# Design review: a minibinder for an Actinomycetes SDR family NAD(P)-dependent oxidoreductase

Target sequence: MRLAGRSVLVTGATGGIGGAITHDLARRGCAVIVTGRRQTHVTRLVTELGPPARGLVADLTKPEEIRDLLASADPVDVLVANAGS

Starting binder, 91 residues: QFALAASESKDDPYFRVLLKKFRKLLAAADDDPDDANVIILLDVRPEDLPSLLELRRQFVERQRRKGPDAKIVVRVLDEEKGAFYAYAPAQ

Structure prediction before any mutation:
Amino acid sequence: MRLAGRSVLVTGATGGIGGAITHDLARRGCAVIVTGRRQTHVTRLVTELGPPARGLVADLTKPEEIRDLLASADPVDVLVANAGS
Amino acid sequence: QFALAASESKDDPYFRVLLKKFRKLLAAADDDPDDANVIILLDVRPEDLPSLLELRRQFVERQRRKGPDAKIVVRVLDEEKGAFYAYAPAQ
């Protein structure tokens, strides 16, 4: 799979290793979808990454929010599942 | 503060190893089928595992609804934690 141009959903993007991961993916030409629990953190990371990055806020402890997250993110080629904190 | 988490964690040997492994997985991603969905499991803490497994379950279910023959490749970044996923890999 060629990663350039692929849609990549990254959970826990705003904490721990998540920031470095999203920057590496963006450098490879991925359309990164940043997720986290707090809007301010998500917005800041999206601004740093620049287009075509976008952000979605979700509490992954709630299955309904996971469902809505995946529907909003679709289509997703790659899921990077990182809880981060 | 949240940008450049790699620079904030560059003195943490664990994060350095994890980032190196992640970059290796990105380099190997070209070997995956072009029509495959890829799931990469990272730095999983025990308290987060139920949420991450539910996320994986819903993502797999969603991709399977698009086509029952959908190809899904699961890659685990941290092999020591990978035992939690080995017994129930995505198909």

The site centred on the target strand from Val78 to Asn82, which paired with the binder's first strand. On one side, binder helix 1 lay along the target helix bearing Ile17, Ile21, Asp24 and Leu25. On the other, binder helix 2 covered target Ile66 and Leu70 and reached Asp74.

All structures and binding outcomes here were computed, not measured, and may be mistaken. Each variant was compared with the reference, the best design up to that point, which was initially the starting binder.

## Variant 1

The binder changes were Leu18→Arg, Leu26→Gln, Ile39→Val and Asp48→Gln. Leu26 had rested against target Leu3, Leu25 and Arg28, while Leu18, Ile39 and Asp48 lay by target Ile17, Leu79 and Ala83, respectively.

This variant was a poorer predicted binder. Gln26 retained only target Leu3, whereas the other replacements kept their neighbours. Putting polar groups where two leucines had covered hydrophobic surface may have been the cost.

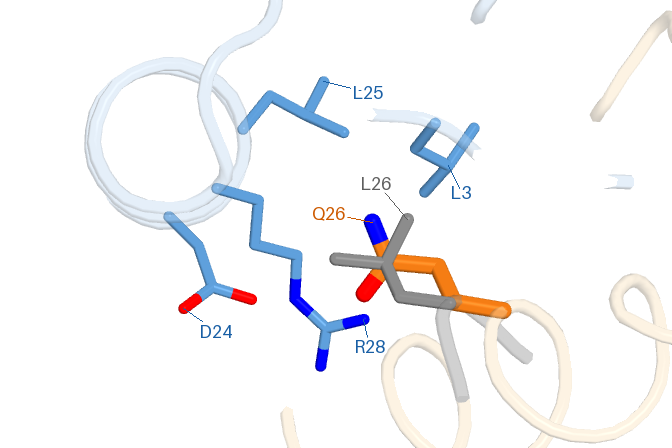
Binder Leu26→Gln near target Leu3, Leu25 and Arg28, with the old side chain gray, the new one orange and target residues blue. Dashes in these pictures mark polar contacts in a single prediction; only those that persist from model to model count as bonds in the text.

## Variant 2

Arg23→Phe, Leu26→Met, Asp32→Ala and Gln58→Met came together. Arg23 had formed a salt bridge with target Asp24, and Gln58 had hydrogen-bonded to the backbone of target Pro63 and Arg67. Asp32 bonded to target Met1 through its backbone.

The result was a poorer predicted binder. Ala32 kept its bond, but Phe23 and Met58 lost their polar interactions, and Met26 touched only target Leu3. Nonpolar contact probably could not replace the salt bridge and hydrogen bonds.

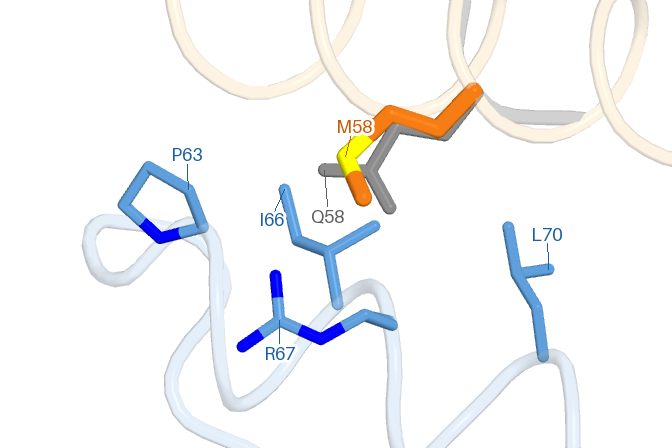
Binder Gln58→Met beside target Pro63, Ile66, Arg67 and Leu70.

## Variant 3

This variant carried Ala5→Trp, Leu19→Ile, Asp43→Asn and Arg45→Met. Leu19 had touched target Ile17 and Ala20, while the three loop residues had little or no target contact.

It was a comparable predicted binder, and the reference stayed. Ile19 still met target Ala20, and the loops remained peripheral. A conservative swap and changes outside the main interface presumably left little to gain or lose.

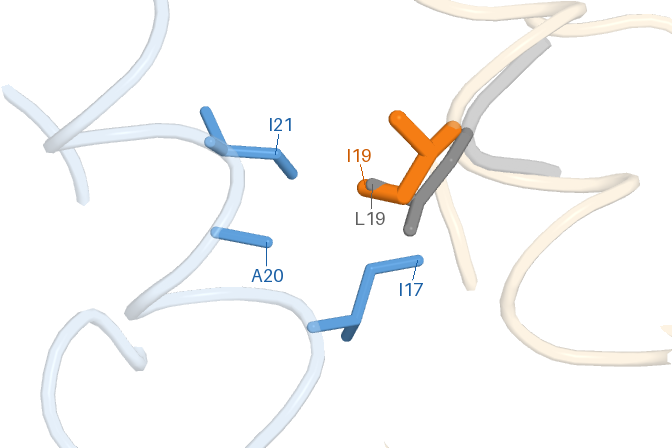
Binder Leu19→Ile near target Ile17, Ala20 and Ile21.

## Variant 4

Next came Ala5→Asn, Ala29→Tyr, Pro33→Tyr and Arg62→Leu. Ala29 had contacted target Met1 and Leu3. Arg62 lay across target Leu70 and Ala71 and paired with Asp74, while Ala5 and Pro33 only grazed the target.

Predicted binding was essentially unchanged, so none was kept. Leu62 gave up the salt bridge but stayed against target Leu70, and Tyr29 reached target Val78. Either the bridge was dispensable or the new packing offset its loss.

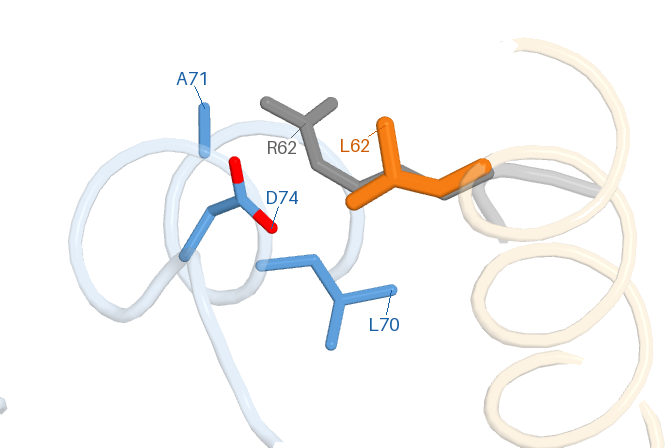
Binder Arg62→Leu beside target Leu70, Ala71 and Asp74.

## Variant 5

The changes were Ala5→Gly, Asp30→Glu and Ser51→Arg. Ala5 had skimmed target Gly16, Asp30 had made a backbone hydrogen bond with target Met1, and Ser51 had bonded to the backbone of target Leu60.

This was a better predicted binder and became the reference, with all three changes carried forward. Glu30 kept its bond and added target Leu3. Arg51 traded its hydrogen bond for packing against target Leu60 and Thr61, and Gly5 made no lasting contact. Longer side chains at the rim may have covered more surface, though no change was isolated.

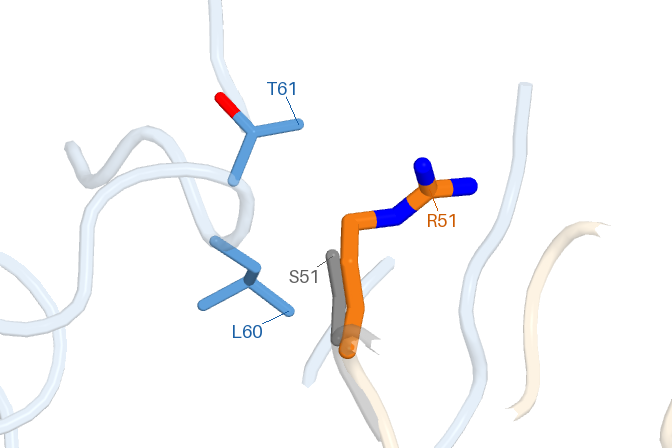
Binder Ser51→Arg next to target Leu60 and Thr61.

## Variant 6

Glu8→Ala, Gln58→Arg and Lys66→Thr were combined. Glu8 had no stable target partner, Gln58 bonded to the target backbone at Pro63 and Arg67, and binder Lys66 paired with target Asp74.

The combination made a poorer predicted binder. Arg58 touched only target Ile66, and Thr66 lost the target altogether. The missing polar interactions were a plausible cause, perhaps compounded by a positive charge near target Arg67.

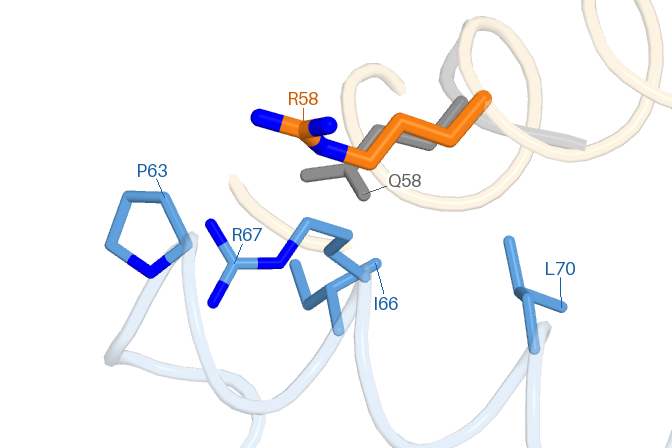
Binder Gln58→Arg beside target Pro63, Ile66, Arg67 and Leu70.

## Variant 7

This set comprised Phe22→Val, Ala29→Met, Phe59→Arg and Arg62→Gln. Phe22 had sat against target Ile21, Leu25 and Val80, and Phe59 against target Leu70, Val76 and Leu79. Ala29 brushed target Met1, and Arg62 paired with target Asp74.

A much poorer predicted binder resulted. Val22 reached only target Ile21, Arg59 occupied the old aromatic site, and Gln62 lost the salt bridge. Met29 gained target Val78. Shrinking one hydrophobic anchor and charging the other probably outweighed that gain.

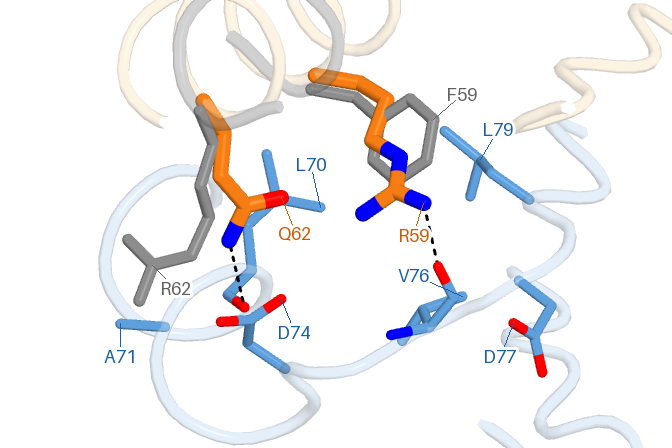
Binder Phe59→Arg and Arg62→Gln near target Leu70, Asp74, Val76 and Leu79.

## Variant 8

Here the changes were Leu18→Ile, Leu55→Phe and Arg62→Lys. Leu55 had nestled among target Thr11, Leu70, Leu79 and Ala81. Leu18 touched target Ile17, and Arg62 paired with target Asp74.

The variant proved a poorer predicted binder. Ile18 kept its contact, Lys62 formed no salt bridge, and Phe55 extended to target Leu9, Leu60, Ile66 and Leu69. The ring may have crowded the pocket, since a wider set of contacts need not mean a better fit.

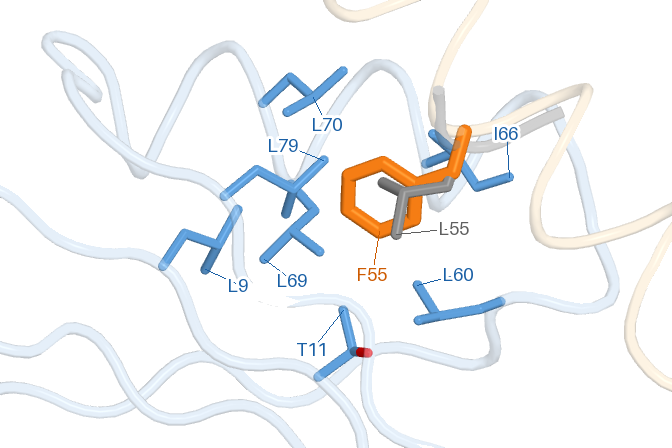
Binder Leu55→Phe among target Leu9, Thr11, Leu60, Ile66, Leu69, Leu70 and Leu79.

## Variant 9

Phe22→Leu, Arg23→Tyr and Asp32→Val were introduced. Phe22 had covered target Ile21, Leu25 and Val80, Arg23 had paired with target Asp24, and Asp32 had a backbone bond to target Met1.

Together they gave a poorer predicted binder. Val32 kept that bond, but Leu22 lost target Leu25 and Val80, and Tyr23 had no stable partner. Binder Leu26 also lost target Leu3 and Leu25, suggesting that helix 1 sat less snugly without the ring and salt bridge.

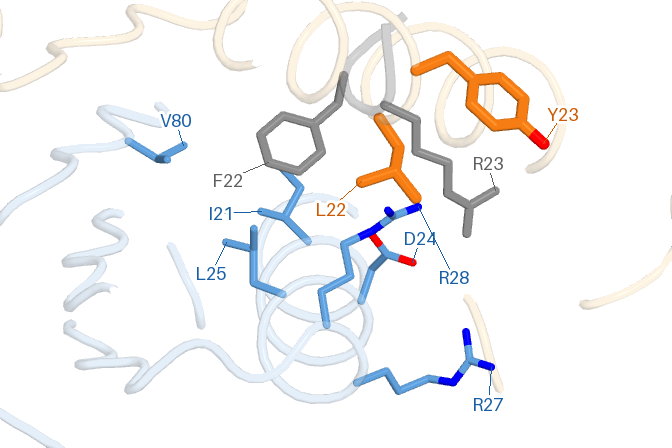
Binder Phe22→Leu and Arg23→Tyr near target Ile21, Asp24, Leu25 and Val80.

## Variant 10

The variant combined Phe15→Leu, Ile40→Arg and Leu42→Gln. Phe15 had touched target Gly16, Ile17 and Ala20. Ile40 and Leu42 bonded backbone to backbone with the target strand, and both side chains met target Val80.

It was a far poorer predicted binder. The binder shifted, Arg40 and Gln42 lost contact with the target, and Leu15 kept only target Ala20. Polar side chains on this hydrophobic face probably undermined the strand pairing.

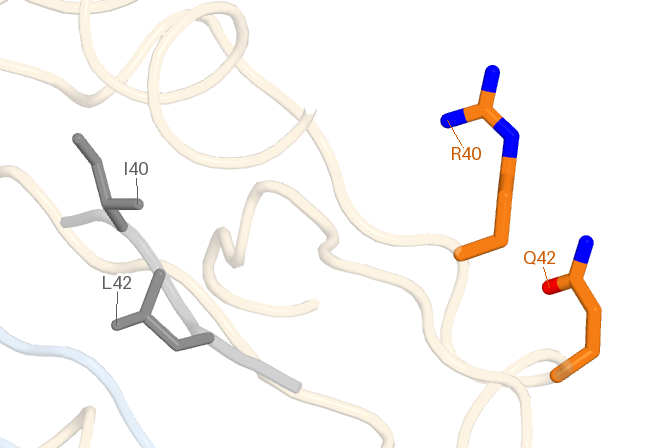
Binder Leu42→Gln and Ile40→Arg, with the old binder overlaid on the new pose and no target residue near enough to draw.

## Variant 11

The changes were Pro33→Asp, Val38→Glu and Leu55→Ile. Pro33 had grazed target Met1, and Leu55 sat among target Thr11, Leu70, Leu79 and Ala81. Val38 touched target Met1 and Val78 and made backbone bonds to Asp77 and Leu79.

This produced a poorer predicted binder. Glu38 preserved those contacts, and Ile55 met target Ile66 and Leu79. The contacts gave no clear explanation, although a carboxylate against target Val78 and near Asp77 could have been unfavourable.

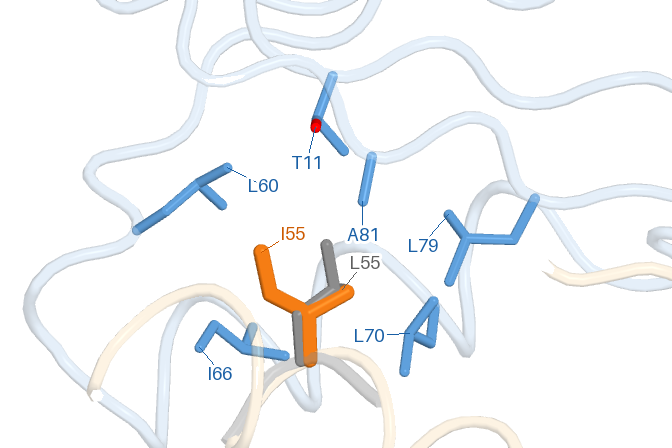
Binder Leu55→Ile near target Thr11, Ile66, Leu70, Leu79 and Ala81.

## Variant 12

Val38→His, Arg51→Ile, Gln58→Ala and Tyr87→Phe were made together. Val38 had paired with the target strand, Arg51 lay on target Leu60 and Thr61, and Gln58 bonded to target Pro63 and Arg67. Tyr87 had no lasting target contact.

The outcome was a poorer predicted binder. His38 kept the pairing and Ile51 added target Ala83, but Ala58 only skimmed the target helix. Losing the glutamine's hydrogen bonds and packing again seemed a likely contributor.

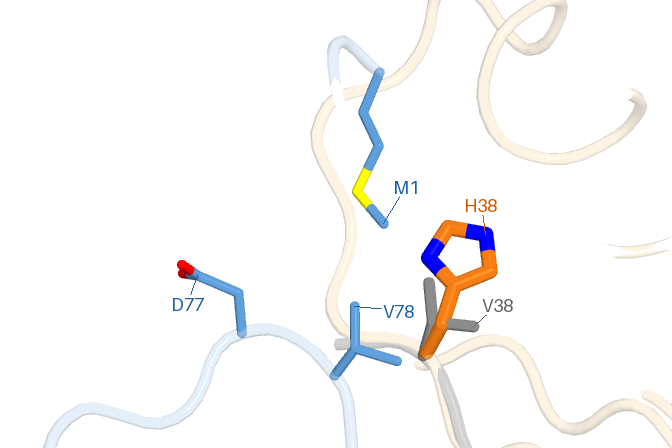
Binder Val38→His beside target Met1, Asp77 and Val78.

## Variant 13

This variant carried Glu8→Gln, Leu19→Ile, Leu42→Val and Leu55→Phe. Leu42 had contacted target Ile21, Val80 and Asn82, Leu19 touched target Ala20, and Leu55 occupied the pocket by target Leu79. Glu8 had no regular partner.

It emerged as a poorer predicted binder. The shorter Val42 lost target Val80, and Phe55 spread as in variant 8. Ile19 had been tolerated in variant 3, so underfilling at 42 or crowding at 55 seemed more likely causes.

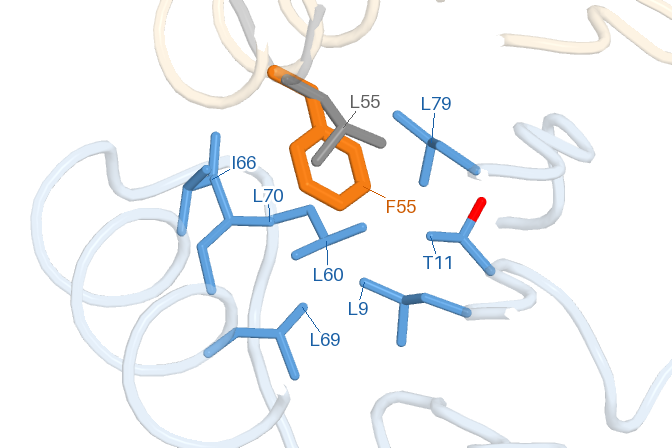
Binder Leu55→Phe surrounded by target Leu9, Thr11, Leu60, Ile66, Leu69, Leu70 and Leu79.

## Variant 14

Ala27→Asp, Ala29→Ile, Asp43→Leu and Leu55→Ile came next. Ala27 and Asp43 had no persistent target contacts, Ala29 brushed target Met1, and Leu55 sat among target Thr11, Leu70, Leu79 and Ala81.

The set yielded a better predicted binder, and all four changes entered the reference. Asp27 formed a salt bridge with target Arg28, and Ile29 rested against target Met1 and Leu3, with a backbone bond to Met1. Leu43 made no stable contact. Ile55 made the same contacts as in the poorer variant 11, so the gain more plausibly came from the end of helix 1.

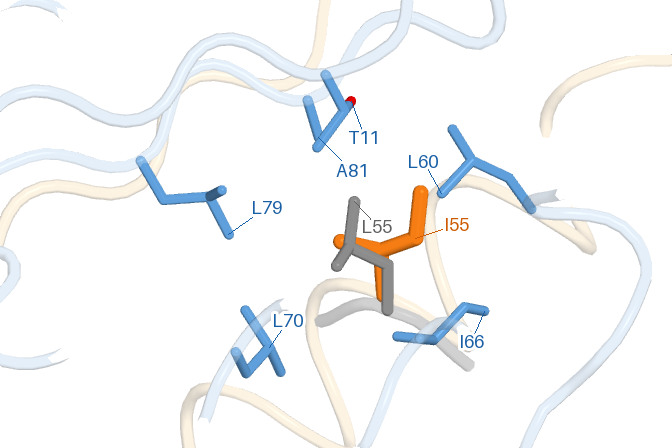
Binder Leu55→Ile beside target Thr11, Ile66, Leu70, Leu79 and Ala81.

## Variant 15

The changes were Leu26→Met, Asp32→Tyr, Pro33→Leu and Ile40→Gln. Leu26 had touched target Leu3, Leu25 and Arg28, and Asp32 and Pro33 lay by target Met1. Ile40 covered target Val80 and made backbone bonds to Leu79 and Ala81.

This was a much poorer predicted binder. Met26 kept its contacts, but Gln40 lost its bonds and the strand slipped register, with binder Ile39 and Leu41 taking over the pairing. Leu33 replaced residue 32 in bonding to target Met1. As in variant 10, a polar residue at 40 probably unsettled the strand.

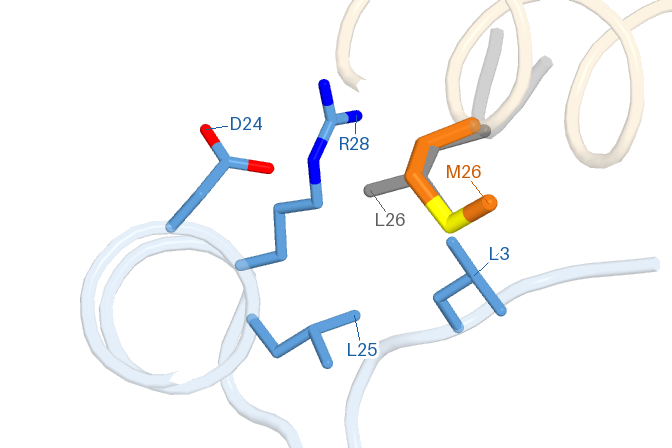
Binder Leu26→Met near target Leu3, Leu25 and Arg28.

## Variant 16

Phe22→Tyr, Asp35→Gln, Gln58→Arg and Arg62→Phe were combined. Phe22 had met target Ile21, Leu25 and Val80, and Gln58 bonded to the target backbone. Asp35 and Arg62 formed salt bridges with target Arg6 and Asp74, respectively.

The variant was a poorer predicted binder. Tyr22 retained only target Ile21, Arg58 lost the hydrogen bonds, and both salt bridges disappeared. The tyrosine hydroxyl may have suited the nonpolar pocket badly, but any of these losses could have contributed.

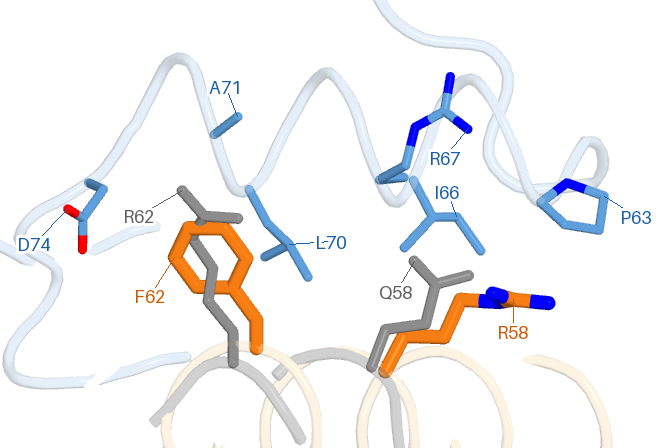
Binder Gln58→Arg and Arg62→Phe near target Pro63, Ile66, Arg67, Leu70 and Asp74.

## What the target wants

The best predicted binder was variant 14, which also carried the changes from variant 5: QFALGASESKDDPYFRVLLKKFRKLLDAIEDDPDDANVIILLLVRPEDLPRLLEIRRQFVERQRRKGPDAKIVVRVLDEEKGAFYAYAPAQ

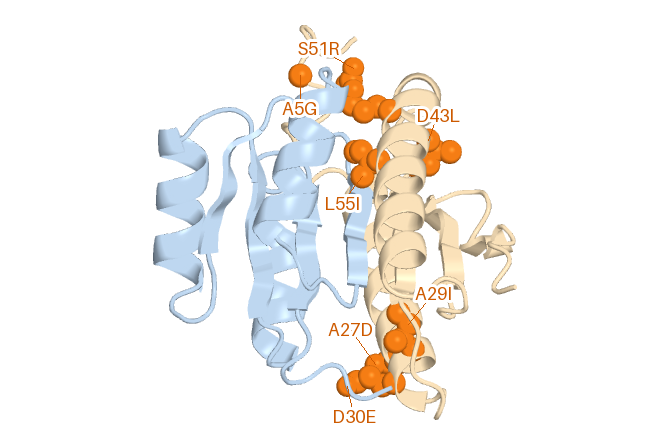
The final complex, with the target pale blue, the binder pale orange and side chains that differ from the start shown as orange spheres.

Because changes always came in groups, preferences at single positions remain inferences. The predictions favoured a hydrophobic binder strand, with Val38, Ile40 and Leu42 paired along target Asp77 to Ala81. Flanking it, they favoured Phe22 and Leu26 against target Ile21, Leu25 and Leu3, and Phe59 against target Leu70, Val76 and Leu79. At binder position 55, leucine or isoleucine fared better than phenylalanine.

At the rim, the predictions favoured binder Gln58 for the target backbone at Pro63 and Arg67, Arg23 for target Asp24, and Lys66 for target Asp74. Arg62 also paired with Asp74, though one variant lost it without a net penalty. The predicted gains came with Asp27 and Glu30 near target Arg28, Ile29 against target Met1 and Leu3, and Arg51 over target Leu60 and Thr61.

The predictions argued most strongly against polar or charged residues at binder positions 40, 42 and 59. Every variant that replaced Phe22 or Gln58 was also a poorer predicted binder.